# Fitting a minibinder to a hemerythrin-like protein

This site on a hemerythrin-like domain-containing protein from Sulfolobaceae mixes exposed hydrophobic side chains with charged and polar ones. A binder has to cover the former without leaving the latter deprived of water or a partner.

Target sequence: MMLNSIKTLMEEHTVILKALEILNVIDINENNMQDIKIIIDFIKNFVDNCHHVKEEKVLFDFLEHKGMVGGPIYVMVYEHNKLRDIINRIEARYNEFEELREDLNSLIVLLASHIDKENNVLFPTAESLLSDDENKVIYEKFERIEEEFGKERHERYIELIDTLYGRYINKKSNER

Starting minibinder, 79 residues: SEEARRIAREYLLEVKEELKKVSSREEKEFIIWRLFFKYAELVKKLSGQAMKDFFEFVNELSSYDDLDEAVDKFLKEVN

The predicted pose of the binder on its target:
């Protein structure tokens, strides 16, 4: 059975992947710009300031203690930093539509590949290293991070992405 | 298994080539683990045990003081 801490992160990955799918199909124009900014705000806050904080401050710390010192965690943290760099570039340049499309594509590729590594390699390895007691501690610390971020805020981001997914993906899928 | 051994050999050969391009320990460790992720996708298709074994193999490799010598040593053992 999957550990609750890992399950929490993998469920959040599902929401993140929906956001990436939206960015992949959304046209960059004045009508869609607010929705693009909303999704970037989601990535900056829900993903980078909550999801990645849970990973870096809690999960990765426990994994290093279990002998996963440096190693695959360095790759994950490097990619989190690359994501931050892309976000900063996007937020500075919304008016430059061609460059924005390129930055959105880079963000999509980076984050989708990152999630694939975590889901298919890192997290299964983590489950083999972590005890049930360690999982309980990690999960409790995740809960505190979510409380500080705002549990209602966390849920509203999920609902917001689901709403945008219906707007951009389900409408496009139905037209096929 | 023989397929897992083949994948490990290919991993080590690519690591050896990429280590030539950098000089610091930190850069070499990054290469070792970046390539771990690349080849882990192939190993996982074999079995969960093969994936665990591959992780332990790379973790042992990364524990050596001289990573270039370690790669050469591991290549001899895989062959």
């Amino acid at each position: 059975m999957m550990l609750n801490s890992i399950k929490t992160l993998m469920e959040e990955h599902t929401v993140i992947l929906k956001a990436l799918e939206i960015l992949n199909v959304i046209d960059i124009n004045e009508n869609n710009m607010q929705d693009i900014k909303i999704i970037i705000d989601f990535i900056k806050n829900f993903v980078d300031n909550c999801h990645h904080v849970k990973e870096e401050k809690v999960l990765f710390d426990f994994l290093e203690h279990k002998g996963m010192v440096g190693g695959p965690i360095y790759v994950m943290v490097y990619e989190h930093n690359k994501l931050r760099d892309i976000i900063n570039r996007i937020e500075a340049r919304y008016n430059e539509f061609e460059e924005l499309r390129e930055d959105l594509n880079s963000l999509i590729v980076l984050l989708a590949s990152h999630i694939d590594k975590e889901n298919n390699v890192l997290f299964p390895t983590a489950e083999s290293l972590l005890s049930d007691d360690e999982n309980k501690v990690i999960y409790e610390k995740f809960e505190r991070i979510e409380e500080e971020f705002g549990k209602e805020r966390h849920e509203r981001y999920i609902e917001l992405i689901d709403t945008l997914y219906g707007r951009y993906i389900n409408k496009k899928s139905n037209e096929r | 298994s023989e397929e897992a051994r083949r994948i490990a050999r290919e991993y080590l050969l690519e690591v050896k080539e990429e280590l030539k391009k950098v000089s610091s320990r930190e850069e070499k460790e990054f290469i070792i683990w970046r390539l771990f992720f690349k080849y882990a996708e192939l190993v996982k298709k074999l079995s969960g045990q093969a994936m665990k074994d591959f992780f332990e193999f790379v973790n042992e490799l990364s524990s050596y003081d001289d990573l270039d010598e370690a790669v050469d040593k591991f290549l001899k053992e895989v062959n």

The binder's second and third helices face a target loop containing M68 and two helical stretches, P72 to E79 and D116 to L129. All structures and outcomes here come from computation, not measurement. Each variant is built on the best design so far and compared with it.

## 1. K44→N

In silico, the K44→N variant's affinity is on par with the starting design's. Lysine, on helix 2, lies against target N120 and hydrogen-bonds to its backbone, whereas asparagine hardly reaches it. The loss has no evident cost, and K44 stays.

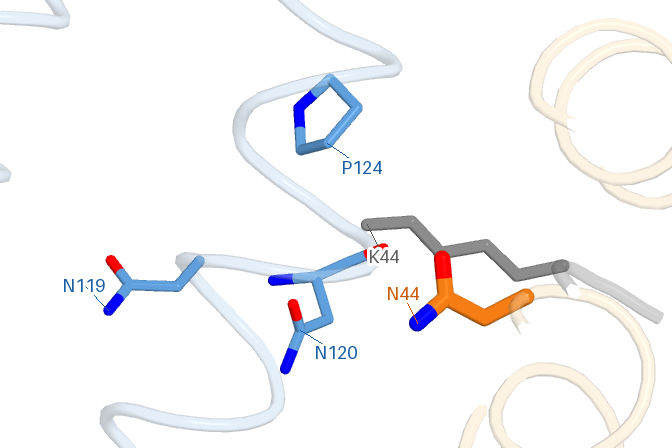
K44→N, with the old side chain gray, the new one orange and target N119, N120 and P124 blue. Here and below, any dashes link polar atoms that lie close in one sampled model; some don't hold up in repeat predictions, and the text doesn't count them.

## 2. R34→E

Predicted binding improves with R34→E, which is carried forward. Arginine on helix 2 only grazes target V75, while glutamate sits near target E79. Like charges should repel, so these contacts do not explain the gain.

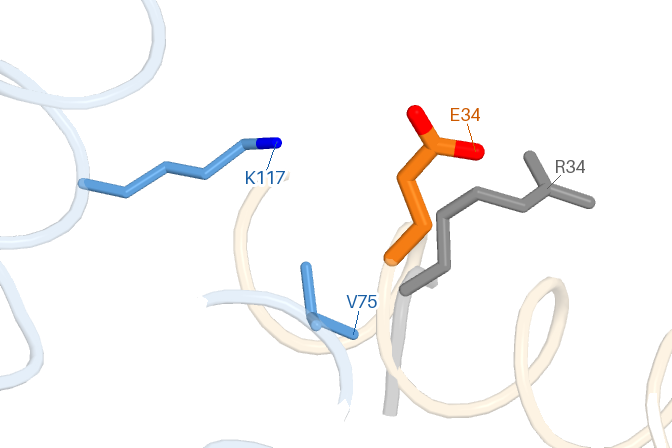
R34→E beside target V75 and K117.

## 3. F36→W and E41→K

Relative to the best design so far, F36→W with E41→K is predicted to bind better, and both helix 2 mutations are kept. Tryptophan retains phenylalanine's contact with target V121 and adds P72 and T125. Lysine turns a likely repulsion from target D116 into a salt bridge and also leans on V121. Either could account for the gain.

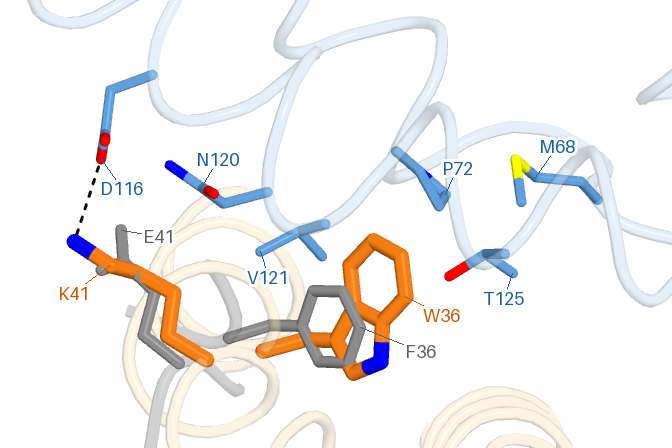
F36→W and E41→K with target P72, D116, V121 and T125.

## 4. W36→Q and F37→K

W36→Q and F37→K together are expected to lower affinity sharply. Binder W36 covers target P72, V121 and T125, while F37 nestles among P72, V75, M76, K117, V121 and L122. With both rings replaced, the binder cannot be placed reliably, probably because polar groups suit this largely hydrophobic patch poorly.

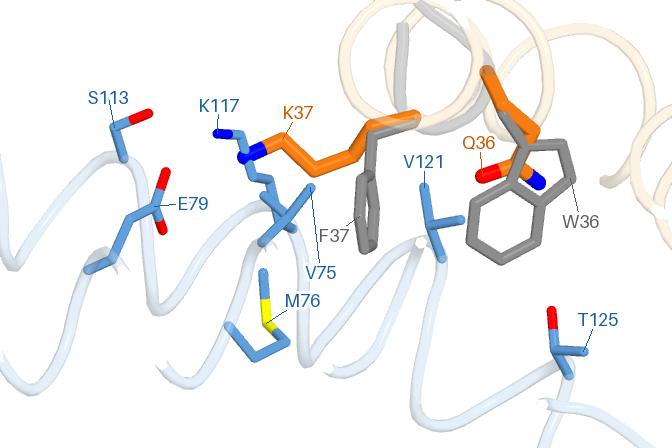
W36→Q and F37→K laid onto the earlier design's pose, near target V75, M76, K117, V121 and T125.

## 5. A40→M

The A40→M variant's computed affinity matches that of the best design so far. Both side chains reach from helix 2 to target V121, though binder K41 loses its own contact there. The extra length seems to buy nothing, so alanine stays.

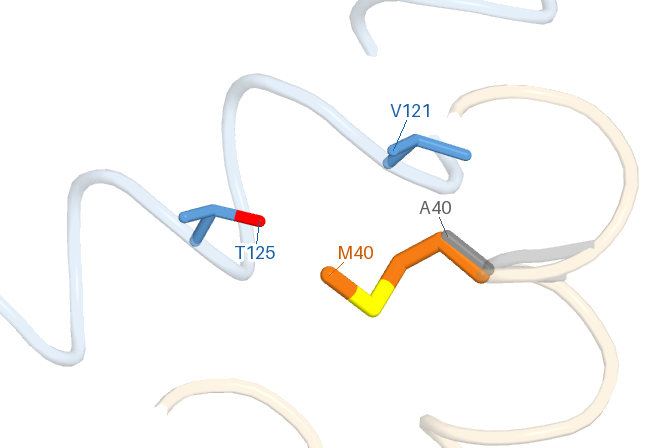
A40→M beside target V121 and T125.

## 6. K41→E and F55→G

Modelled binding is impaired by K41→E with F55→G. Glutamate touches target N120 but confronts D116 with a like charge in place of the salt bridge. On helix 3, glycine removes the ring that covered target M68 and T125. Both losses plausibly matter, but their shares cannot be separated.

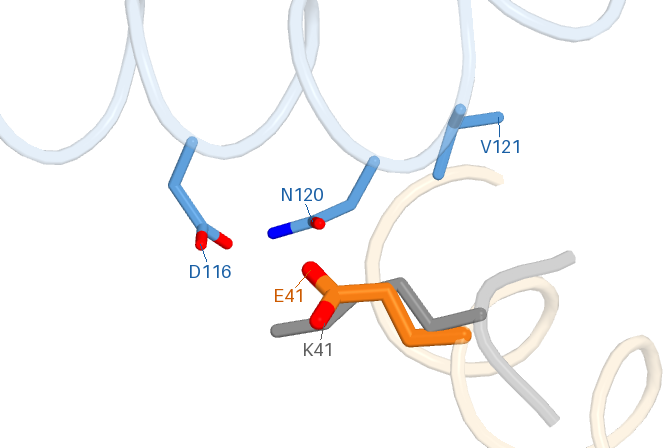
K41→E with target D116, N120 and V121.

## 7. M51→L

Against the best design so far, M51→L is predicted to bind better, and it is kept. The contact from this helix 3 position shifts from target V121 to P124. Compact, branched leucine may fit the proline ring well while having less flexibility to lose than methionine.

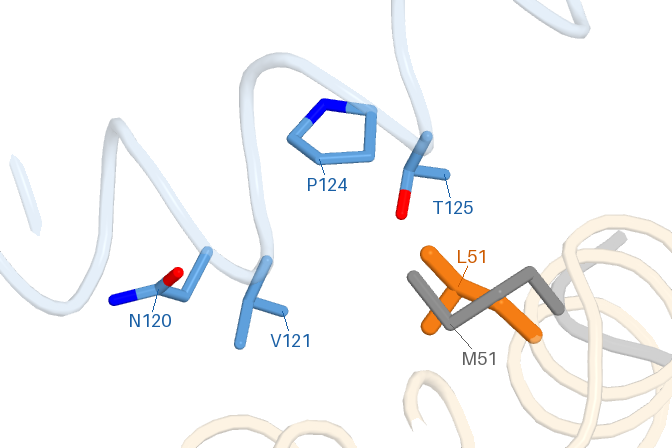
M51→L with target N120, V121, P124 and T125.

## 8. F37→Y and L51→K

F37→Y and L51→K in the binder are expected to lower affinity. Tyrosine hydrogen-bonds to the backbone of target P72 but loses L122, and lysine trades packing against target P124 for a backbone hydrogen bond at N120. Binder K52 also leaves target S128. The new bonds apparently fail to repay the lost packing and the cost of burying polar groups.

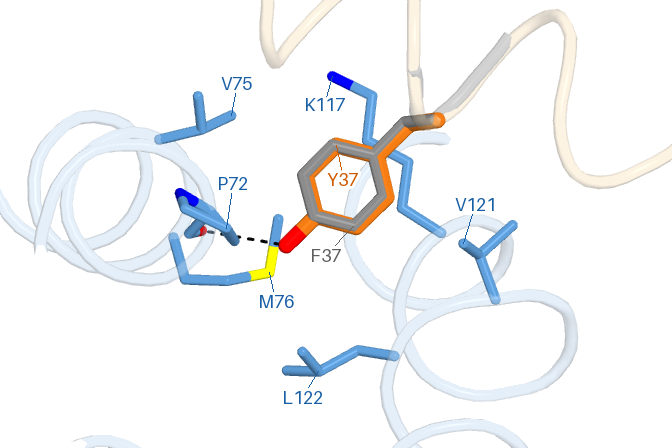
F37→Y among target P72, V75, M76, K117, V121 and L122.

## 9. W36→F

In silico, affinity declines with W36→F. The smaller ring holds target V121 but gives up T125, and binder F37, K41 and K52 lose contact with target L122, V121 and S128, respectively. This reversal isolates tryptophan's value, which may include seating the rest of the interface.

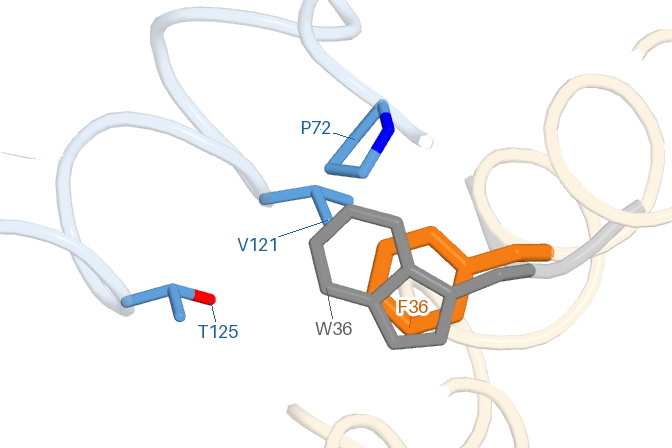
W36→F with target P72, V121 and T125.

## 10. N59→Q

Predicted binding is unchanged by N59→Q. Asparagine on helix 3 only brushes target G67, whereas the longer glutamine hydrogen-bonds to its backbone. Meanwhile binder F30 loses target Y74, perhaps cancelling any benefit. N59 stays.

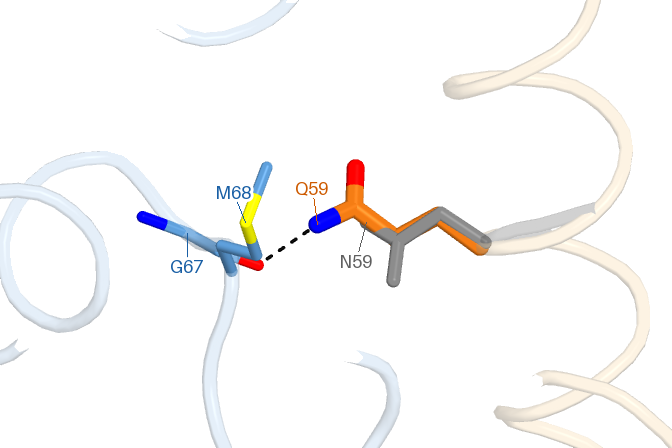
N59→Q beside target G67 and M68.

## 11. K44→N

Relative to the best design so far, K44→N is now predicted to bind better, and it is carried forward. Both side chains hydrogen-bond to target N120, asparagine to its backbone, and both touch P124. Binder L51 gains target T125, while K41 shifts from target V121 to N120. Since this mutation was neutral in the starting design, its benefit seems to depend on the intervening changes.

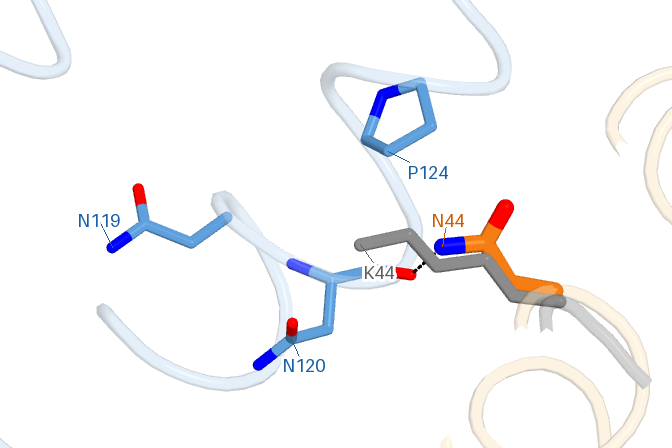
K44→N with target N119, N120 and P124.

## 12. A40→I

A40→I is expected to lower affinity greatly. Isoleucine still meets target V121, but despite some new contacts elsewhere, binder W36 loses target T125 and F37 loses target L122. Flexible methionine was tolerated here, so the trouble is probably branching near the backbone, which could wedge the helices apart.

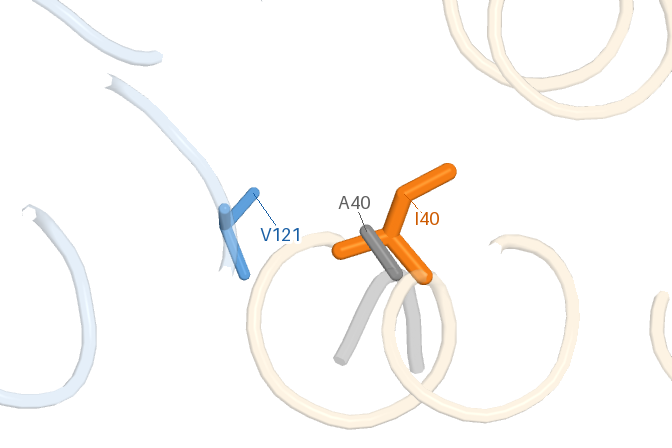
A40→I beside target V121.

## 13. K52→L and N59→I

With K52→L and N59→I, computed affinity is level with the best design so far. Leucine rests on target S128 as lysine did, and isoleucine, like asparagine, only skims G67. Binder W36 loses target T125. Added hydrophobicity at these helix 3 positions brings no apparent reward, and neither mutation is kept.

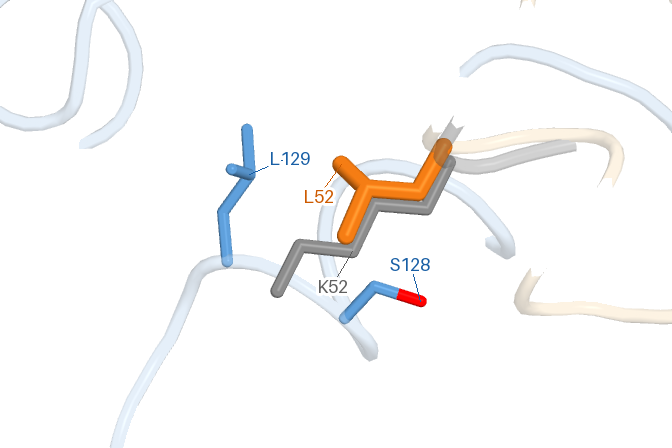
K52→L beside target S128 and L129.

## 14. L51→K

Modelled binding is severely impaired by L51→K. Leucine covers target P124 and T125, but lysine keeps only P124, and binder N44 loses its contact with that proline. A charged side chain is probably costly where the surfaces meet through nonpolar packing.

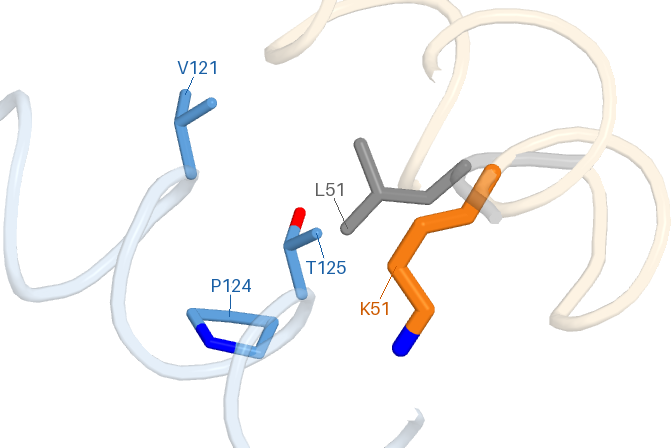
L51→K with target V121, P124 and T125.

## 15. E29→L and A40→G

Compared with the best design so far, E29→L with A40→G is predicted to bind better, and both are kept. Position 29, on helix 2, makes no persistent target contact before or after. Glycine nearly withdraws from target V121, which binder L51 now reaches. Removing the methyl may let the helices settle closer, though an indirect effect of L29 cannot be excluded.

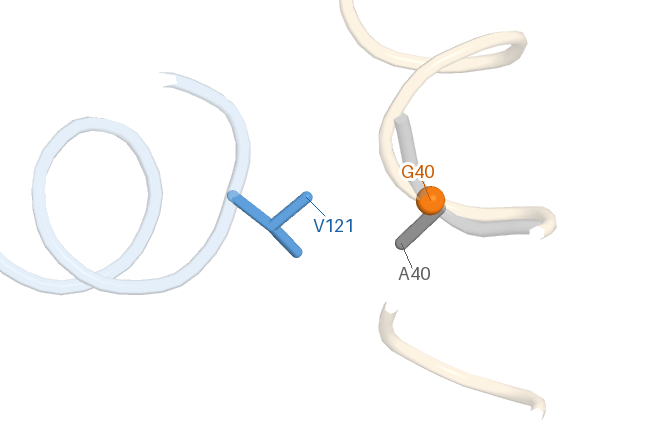
A40→G beside target V121.

## 16. G40→E

G40→E is expected to reduce affinity steeply. Glutamate presses on target V121, which glycine scarcely met, and binder W36, F37 and K41 lose target T125, L122 and N120, respectively. A carboxylate against valine is likely unfavorable and seems to unseat its neighbors.

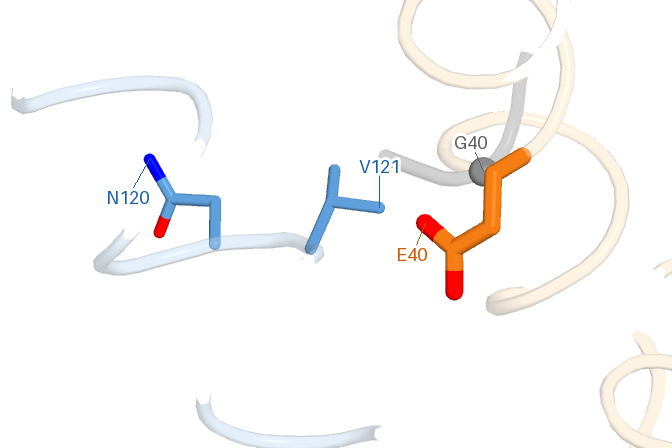
G40→E with target N120 and V121.

## 17. F37→W

In silico, the F37→W variant's affinity falls far below that of the best design so far. Tryptophan touches the same target residues as phenylalanine, but binder F30 loses target Y78 and L51 loses target V121. The larger ring may overfill the pocket and loosen the interface on either side.

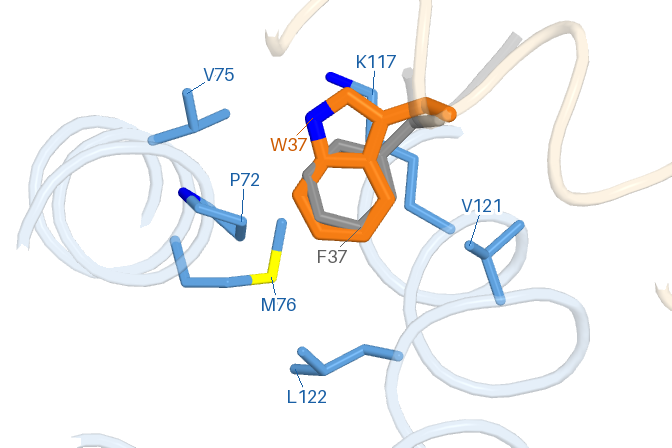
F37→W among target P72, V75, M76, K117, V121 and L122.

## 18. E34→V and L51→A

Predicted binding is much weaker with E34→V and L51→A. Binder E34, though still near target E79, forms a salt bridge with K117 in this design, and valine exchanges that for contact with V75. Alanine gives up leucine's hold on target V121, P124 and T125, and binder N44 loses P124 too. Both mutations may contribute.

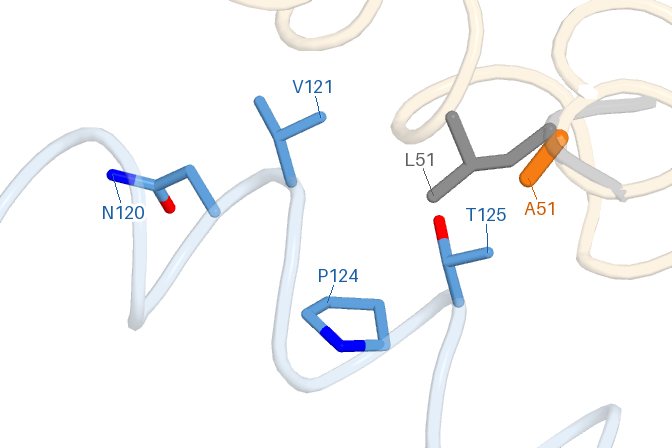
L51→A with target N120, V121, P124 and T125.

## What this target wants from a binder

The best design overall is variant 15, carrying E29→L, R34→E, F36→W, A40→G, E41→K, K44→N and M51→L. Its interface is confidently modelled, and it is predicted to bind far better than the start.

Final sequence: SEEARRIAREYLLEVKEELKKVSSREEKLFIIWELWFKYGKLVNKLSGQALKDFFEFVNELSSYDDLDEAVDKFLKEVN

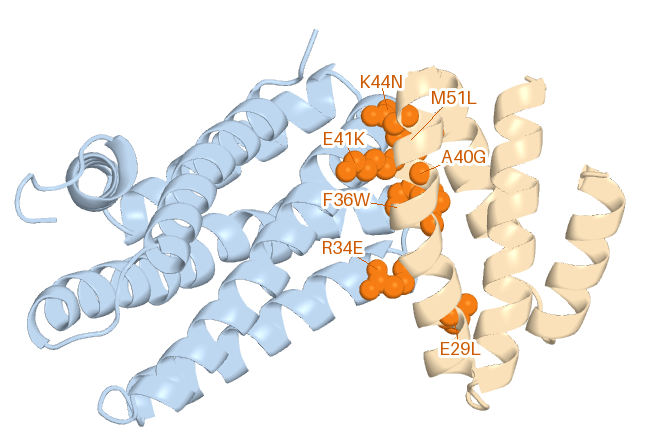
The final complex, with the target pale blue, the binder pale orange and side chains that differ from the start as orange spheres.

The predictions favor a closely fitted hydrophobic core around target V121, with tryptophan at binder position 36, phenylalanine at 37 and leucine at 51. Binder F30, W33 and F55 extend the packing, though none was tested alone. Position 40 is glycine in the best design, a change made only alongside L29, and alanine and methionine are also accommodated.

Around this core, the models favor complementary charges, with binder K41 facing target D116 and binder E34 facing target K117. Asparagine at 44 helps in the later design, while the substitutions tried at 52 and 59 make little difference. The predictions argue against charge in the core, tryptophan at 37, and isoleucine or glutamate at 40.